The target is a DUF1330 domain-containing protein from Pseudomonadota.

Target sequence: MPAYMVAEVEFIPGPALDHYRALAGAAIAAHGGTFLVRGQEKTVTEGEHRFRRVIIVAFPSLDAAERWYRSAEYAEALRASGKAMHRTLYLVDGVPP

Starting nanobody, numbered sequentially along the chain: DVQLVESGGGLVQPGGSLRLSCAYSGSTYGIFLMDWYRQAPGKERELVAGIIGIGSKYADSTNYADSVKGRFTISRDSAKNTVYLQMNSLKPEDTAVYYCNALRRVSGRDYDYWGQGTQVTVSS

In silico complex, binder last:
């Protein structure tokens, strides 16, 4: 049953973002993640939204997404993330195929 | 608004053990990563160990620098709001000031907190 990482982000251009991107992409791939939305600007239809851009990654399961977030492979990217972007991030289970 | 207080440093002979403690208090909601770093004289500060899962219901996940794997163990006691670094089989190369670090994210804002450090000296 697929699961999704959803992040709403504002990127901070610079070395920290470059560092984050190099590490995060590899960590996501190592845990079976596939990008569905790669930071495209959202069209705000209703409500208040803090951040312009959205990242969505599909994982094979919620457990896989949780392992990714807490993984050694992602840890260095996670340490850099506060200088690379402002974001909120959550994991959510999908419906069965 | 997060306070980190390290303790447990000291002088120890090669092969000995120490346990460092980092008590964290204040506005701790949103802490997502706690690390131990160290800095030896004349060297850059380096990551020693990290623990992910502070404030999460999932089991803690740990990671280590290659130089300390198998000798050091990071852990936490959520009831006491304390992270530990158990250091076994200490070597002169482990001599450094050890720092506790916490990363916190709330409403998209990031906060980076450091303790004052605790000296560990490994000398015969």
């Amino acid at each position: 049953m697929p699961a999704y990482m959803v992040a709403e982000v504002e990127f901070i251009p610079g070395p920290a973002l470059d560092h984050y991107r190099a590490l995060a992409g590899a960590a996501i791939a190592a845990h079976g993640g596939t990008f569905l939305v790669r930071g495209q600007e959202k069209t705000v239809t209703e409500g208040e939204h803090r951040f312009r851009r959205v990242i969505i990654v599909a994982f094979p399961s919620l457990d896989a997404a949780e392992r990714w977030y807490r993984s050694a492979e992602y840890a260095e990217a996670l340490r850099a993330s506060g200088k690379a972007m402002h974001r909120t991030l959550y994991l959510v289970d999908g419906v069965p195929p | 608004d997060v306070q980190l207080v390290e303790s447990g440093g000291g002088l120890v002979q090669p092969g000995g053990s120490l346990r460092l403690s980092c008590a964290y208090s204040g506005s701790t909601y949103g802490i997502f990563l706690m690390d131990w770093y160290r800095q030896a004289p004349g060297k850059e500060r380096e990551l020693v160990a990290g623990i992910i899962g502070i404030g999460s219901k999932y089991a803690d996940s740990t990671n280590y620098a290659d130089s300390v794997k198998g000798r050091f163990t990071i852990s936490r006691d959520s009831a006491k709001n304390t992270v530990y670094l158990q250091m076994n089989s200490l070597k002169p190369e482990d001599t450094a000031v050890y720092y506790c670090n916490a990363l916190r994210r709330v409403s998209g804002r990031d906060y980076d907190y450091w303790g004052q450090g605790t000296q560990v000296t490994v000398s015969s």

All structures and outcomes here are computed predictions, untested by experiment.

## Trial 1

Ile52Glu + Leu103Phe replaces a CDR2 isoleucine that packs against target Tyr69, Arg70, Ala75 and Leu78, and a CDR3 leucine resting on target Arg79. The pair is predicted to be strongly deleterious, so the starting design remains the incumbent. No reliable binding mode emerges. Burying a carboxylate in a largely nonpolar patch is a plausible cause, though the phenylalanine may contribute.

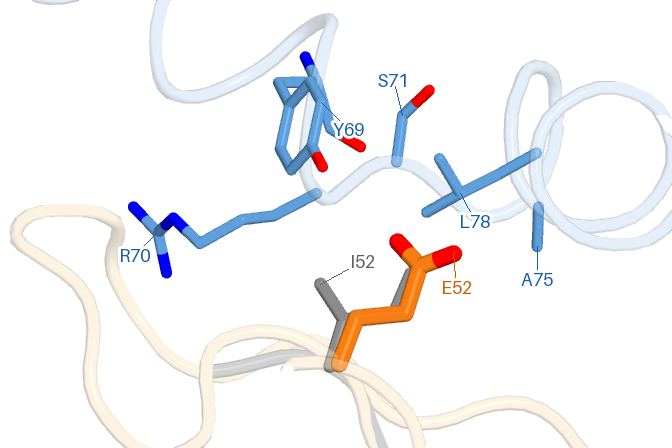
Ile52Glu overlaid on the earlier pose near target Tyr69, Arg70, Ala75 and Leu78, with the old side chain gray, the new one orange and target residues blue. Each close-up shows one of several predicted models, with close polar atoms joined by dashes; the text goes by what most predictions agree on, which may be fewer bonds.

## Trial 2

Leu103Tyr + Arg105Glu changes the same leucine and a CDR3 arginine that hydrogen-bonds to target Ser81 and lies against the like-charged target Arg87. This is computed to be highly unfavorable. The model cannot place the binder with confidence, so no contacts explain the failure of a seemingly sensible charge reversal.

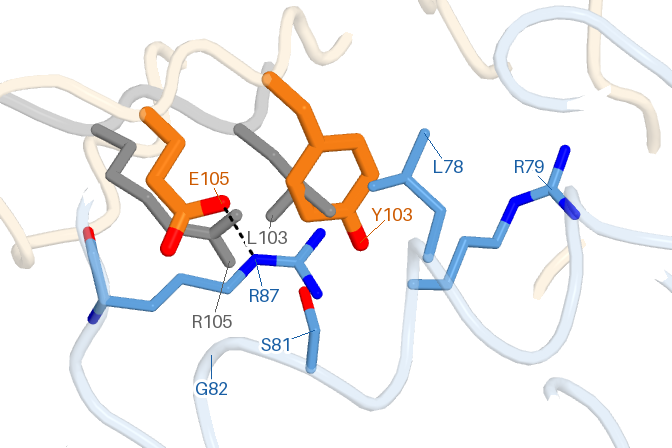
Arg105Glu + Leu103Tyr near target Arg79, Ser81 and Arg87.

## Trial 3

Ile54Gly + Asp112Glu alters CDR2 and CDR3 residues with no consistent target contact. The change is predicted to be beneficial and becomes the incumbent. Gly54 only grazes target Arg70, and Glu112 makes no lasting contact. However, binder Gly53 takes over from Ala59 in making a backbone hydrogen bond to target Arg70, while binder Tyr58 switches its hydrogen bond from target Glu66 to Asp63. Glycine's flexibility may let CDR2 resettle, although neither substitution is tested alone.

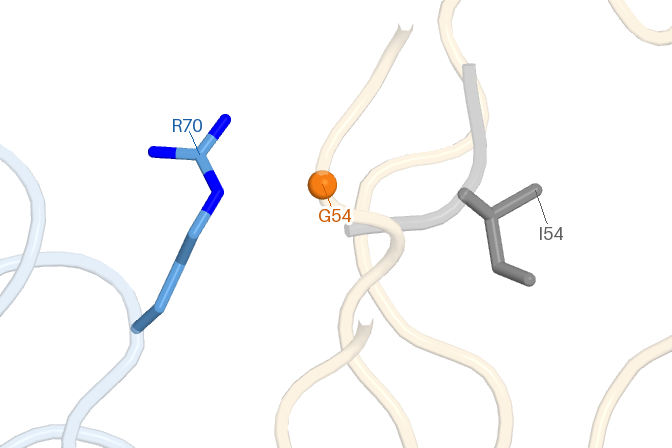
Ile54Gly beside target Arg70, with the earlier binder overlaid on the variant's pose.

## Trial 4

In Leu33Thr + Gly108Thr, the CDR1 leucine packs on target Arg79, and the CDR3 glycine skims target Arg50, Phe51 and the His86 to Thr88 strand. The pair is predicted to be very harmful. Thr33 still meets target Arg79, but the binder's framework Leu47 no longer does. Thr108 touches target Phe51 and hydrogen-bonds to Arg50. These gains may come at the price of crowding a turn suited to glycine.

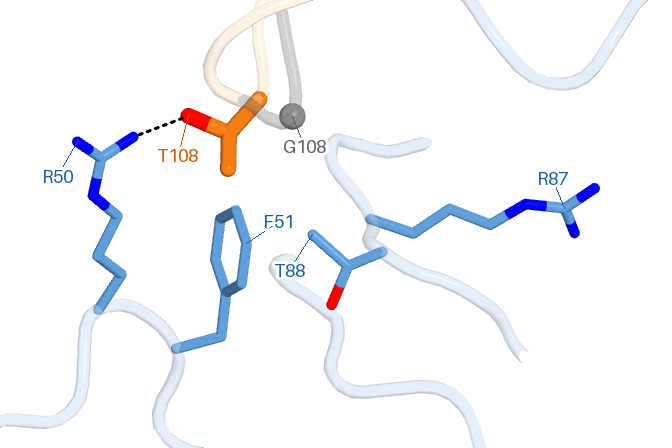
Gly108Thr among target Arg50, Phe51, Arg87 and Thr88.

## Trial 5

Phe32Tyr + Tyr58Arg + Leu103Val + Gly108Ala spans all three loops. Phe32 packs on target Leu78, Tyr58 engages target Asp63 and Glu66, Leu103 now only brushes target Leu78 and Arg79, and Gly108 skims the target strand. The set is computed to be strongly unfavorable.

Tyr32 keeps its contact, Arg58 forms salt bridges with both target acids, and Ala108 meets target Phe51 and Arg87. Val103 loses touch, however, and binder Asp35 and Arg105 stop packing on target Arg79 and Arg87, respectively. New salt bridges apparently cannot offset the disturbance elsewhere.

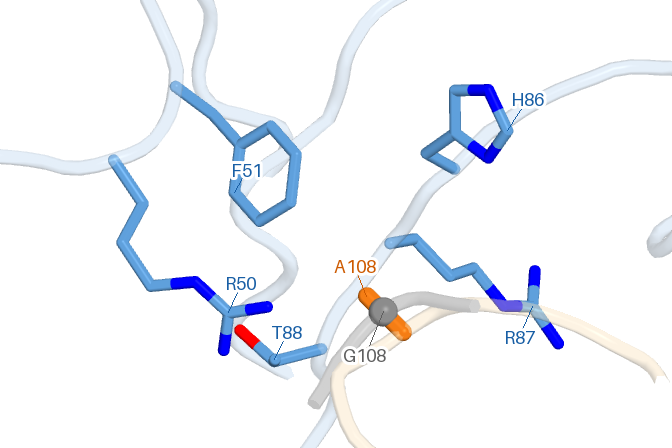
Gly108Ala beside target Phe51, His86 and Arg87.

## Trial 6

Gly50Asn + Gly53Leu adds side chains to two CDR2 glycines, the first just reaching target Arg79 and the second bonded through its backbone to target Arg70. The predicted effect is severely deleterious. Leu53 retains that bond, while Asn50 grazes target Ala75 and Arg79. Binder Asp35 loses its packing on target Arg79, and binder Asn63 its hydrogen bond to it, suggesting that Asn50 crowds the arginine's site.

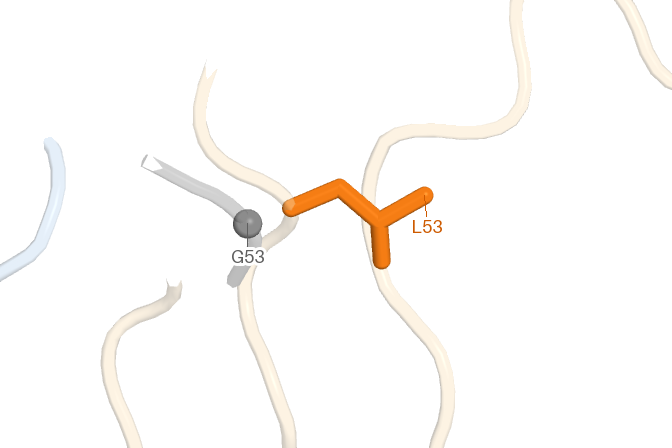
Gly53Leu, with no target residue near enough to draw.

## Trial 7

Leu33Val + Leu103Tyr + Ser107Asp + Asp110Glu changes the two leucines by target Arg79, a serine whose backbone bonds to target Arg50, and an aspartate resting on target Gly82. Together they are predicted to be harmful. Val33 and Asp107 preserve the old contacts, Tyr103 moves onto target Gly82, and Glu110 hydrogen-bonds to target His86 and the backbone of Arg87. The richer network does not explain the decline; thinner cover around target Arg79 might.

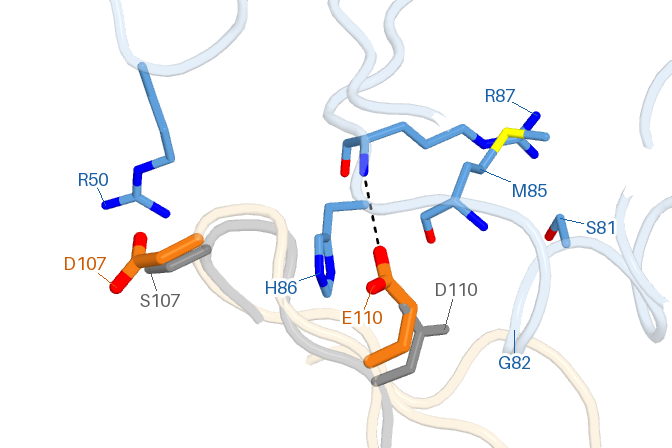
Asp110Glu + Ser107Asp near target Arg50, Gly82, His86 and Arg87.

## Trial 8

Ile52Leu + Gly54Ser + Tyr58Val + Leu103Tyr mostly concerns CDR2, where Ile52 packs on target Arg70 and Leu78, Gly54 grazes target Arg70, and Tyr58 engages target Asp63 and Glu66. Leu103 lightly touches target Leu78 and Arg79. The combination is computed to be very unfavorable.

Leu52 adds target Tyr69 and Tyr103 packs on target Arg79, but Ser54 makes no regular contact and Val58 leaves the acids for target Arg70. Binder Gly53 loses its backbone bond to that arginine, perhaps because the loop changes shape.

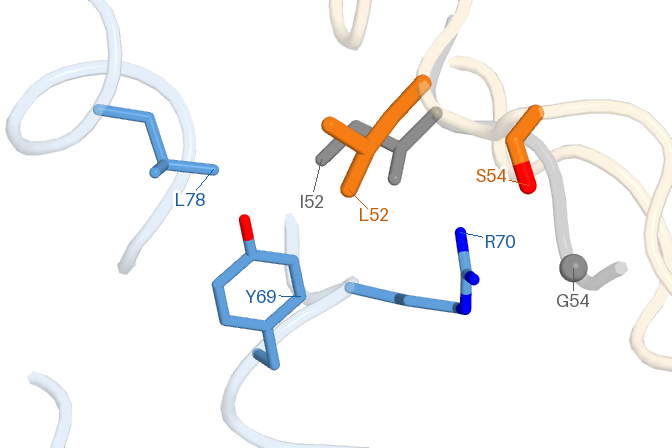
Ile52Leu + Gly54Ser near target Tyr69, Arg70 and Leu78.

## Trial 9

Phe32Met + Gly54Ser exchanges the ring on target Leu78 and the glycine beside target Arg70. This is predicted to be deleterious. Both new residues keep similar contacts, yet the bond from binder Gly53 to target Arg70 disappears again. Its loss in both Ser54 variants suggests that glycine supports the required backbone geometry.

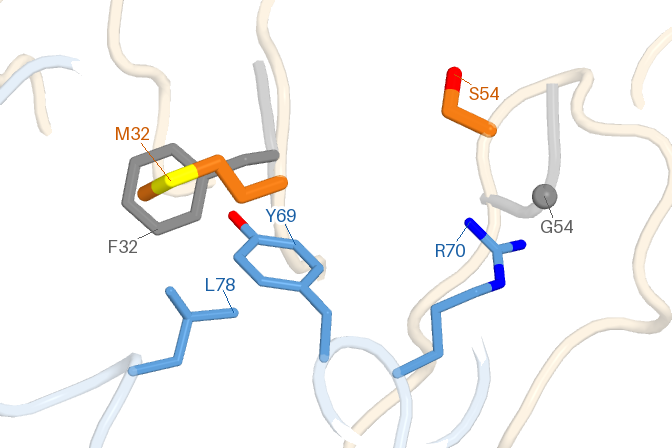
Phe32Met + Gly54Ser near target Tyr69, Arg70 and Leu78.

## Trial 10

Phe32Leu + Tyr58Leu removes the aromatic rings facing target Leu78 and target Asp63 and Glu66. The prediction is that this is markedly harmful. Leu32 still touches target Leu78, whereas Leu58 shifts to target Arg70, and binder Arg105 stops packing on target Arg87. Leucine offers the acids no hydrogen bond, which may be part of the cost.

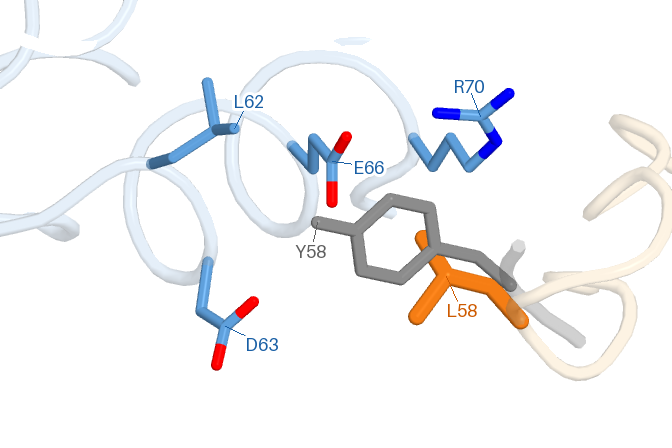
Tyr58Leu near target Asp63, Glu66 and Arg70.

## Trial 11

Asp35Glu + Tyr58Met lengthens the CDR1 acid that forms a salt bridge with target Arg79 and replaces the tyrosine bonded to target Asp63. The result is computed to be highly unfavorable. Glu35 keeps the bridge, and Met58 packs on target Glu66 without the hydrogen bond. Binder Leu47 and Asn63 both lose target Arg79, so the longer acid may nudge it away from its other partners.

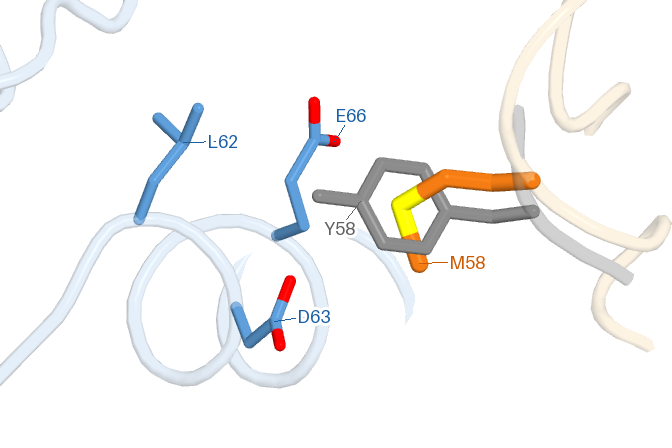
Tyr58Met near target Leu62, Asp63 and Glu66.

## Trial 12

Asp35His + Gly53His puts histidine in place of the acid paired with target Arg79 and the glycine bonded to target Arg70. It is predicted to be strongly deleterious. His53 maintains the backbone bond, but His35 only packs against target Arg79. Losing the salt bridge is a likely reason, since a mostly neutral histidine cannot balance the arginine's charge.

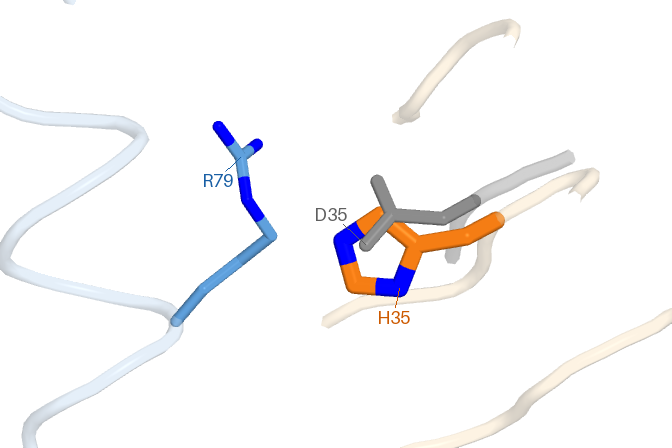
Asp35His beside target Arg79.

## Trial 13

Phe32Leu + Leu33Ile makes hydrophobic swaps at the CDR1 residues covering target Leu78 and Arg79. These are predicted to be harmful. Both contacts survive, though binder Arg105 no longer packs on target Arg87. The contacts say little more, but side-chain shape may matter here as well as hydrophobicity.

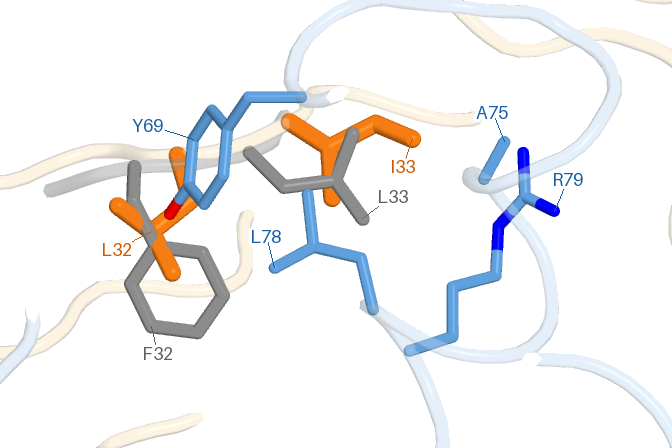
Phe32Leu + Leu33Ile near target Leu78 and Arg79.

## Trial 14

Leu33Glu + Gly54Glu + Leu103Glu + Arg105His changes the leucines around target Arg79, the glycine by target Arg70, and the arginine touching target Ser81 and Arg87. The set is computed to be severely unfavorable. No dependable pose is found. Although this target surface is rich in arginine, three extra carboxylates may be costly to desolvate and poor replacements for nonpolar packing.

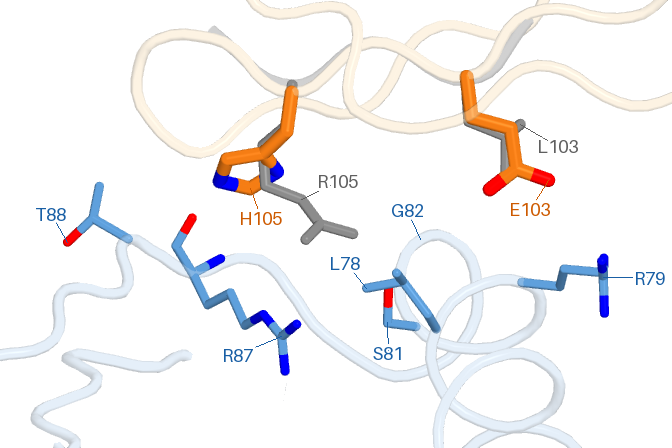
Arg105His + Leu103Glu overlaid on the earlier pose near target Arg79, Ser81 and Arg87.

## Trial 15

Phe32Tyr + Gly55Ser + Tyr58Ser + Arg109Tyr alters the ring on target Leu78, a glycine without regular contacts, the tyrosine at target Asp63 and Glu66, and a CDR3 arginine close to target Arg50. The combination is predicted to be helpful and is the new incumbent.

Tyr32 stays on target Leu78, and both serines lightly touch target Glu66. Tyr109 packs on target Phe51 and His86, while binder Gly108 gains a backbone-to-backbone hydrogen bond with target Arg87. Trading charge repulsion for aromatic packing plausibly helps, though no substitution is isolated. Position 58 evidently can do without its bond to target Asp63 in this setting.

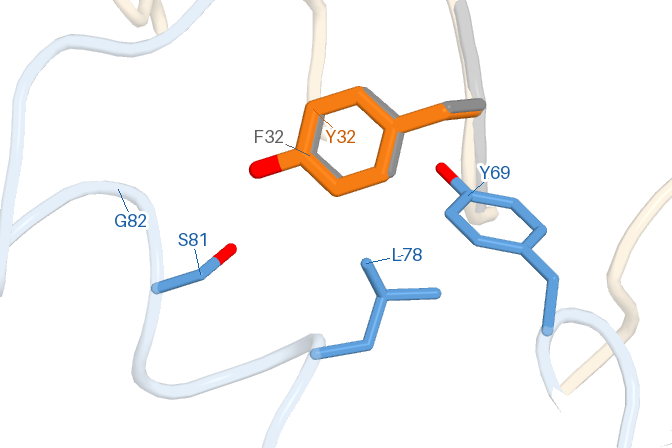
Phe32Tyr near target Tyr69, Leu78, Ser81 and Gly82.

## Trial 16

Gly53Met + Arg105Asn replaces the glycine bonded to target Arg70 and the arginine that hydrogen-bonds to target Ser81 and lies against Arg87. The pair is computed to be favorable and is carried forward. Met53 keeps the backbone bond, and Asn105 hydrogen-bonds to the backbone of target Arg87. Binder Leu33 gains target Leu78, and binder Ile52 regains target Tyr69 and Ala75. Asparagine may relieve repulsion while fitting the strand, but charge is probably not the whole story, since the Glu105 and His105 variants fared badly.

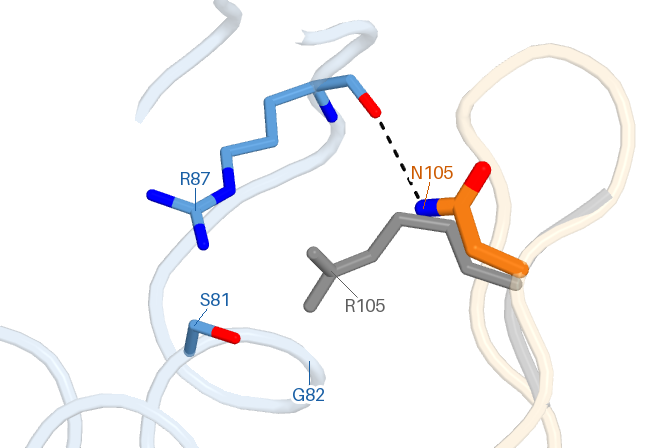
Arg105Asn near target Ser81, Gly82 and Arg87.

## What the target wants

The best design combines the substitutions of trials 3, 15 and 16, and its confidently modelled interface is predicted to be far better than the starting one.

Final sequence: DVQLVESGGGLVQPGGSLRLSCAYSGSTYGIYLMDWYRQAPGKERELVAGIIMGSSKSADSTNYADSVKGRFTISRDSAKNTVYLQMNSLKPEDTAVYYCNALRNVSGYDYEYWGQGTQVTVSS

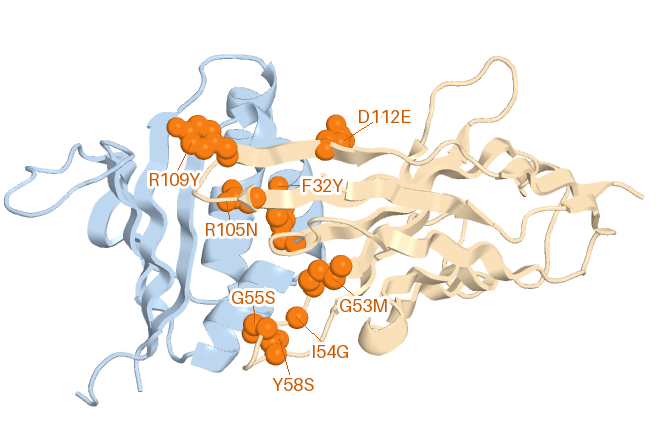
The final complex, with the target pale blue, the binder pale orange and side chains that differ from the start as orange spheres.

The predictions favor enclosing target Arg79 with a short acid at binder position 35, a hydrogen bond from Asn63, and nonpolar packing from Leu33, Leu47 and Leu103, with binder Gly50 leaving room. Target Leu78 suits an aromatic ring at binder position 32, alongside Ile52, which also covers target Tyr69, Arg70 and Ala75.

Target Arg70 is held by hydrogen bonds from the binder's Met53 backbone and framework Ser61, apparently helped by Gly54. Small polar side chains at binder positions 55 and 58 suit target Glu66. In CDR3, the predictions favor neutral Asn105 and Gly108 bonding to the backbone of target Arg87, Tyr109 against target Arg50, Phe51 and His86, and Glu112 paired with target Lys83.

Because substitutions always came in groups, the cautions are inferences. The predictions discourage acids in place of the binder's hydrophobic contacts, positive charges beside target Arg50 and Arg87, aliphatic side chains at binder position 58, and added bulk at binder positions 50, 54 and 108. Above all, they disfavor gaining contacts elsewhere while loosening the hold on target Arg70 and Arg79.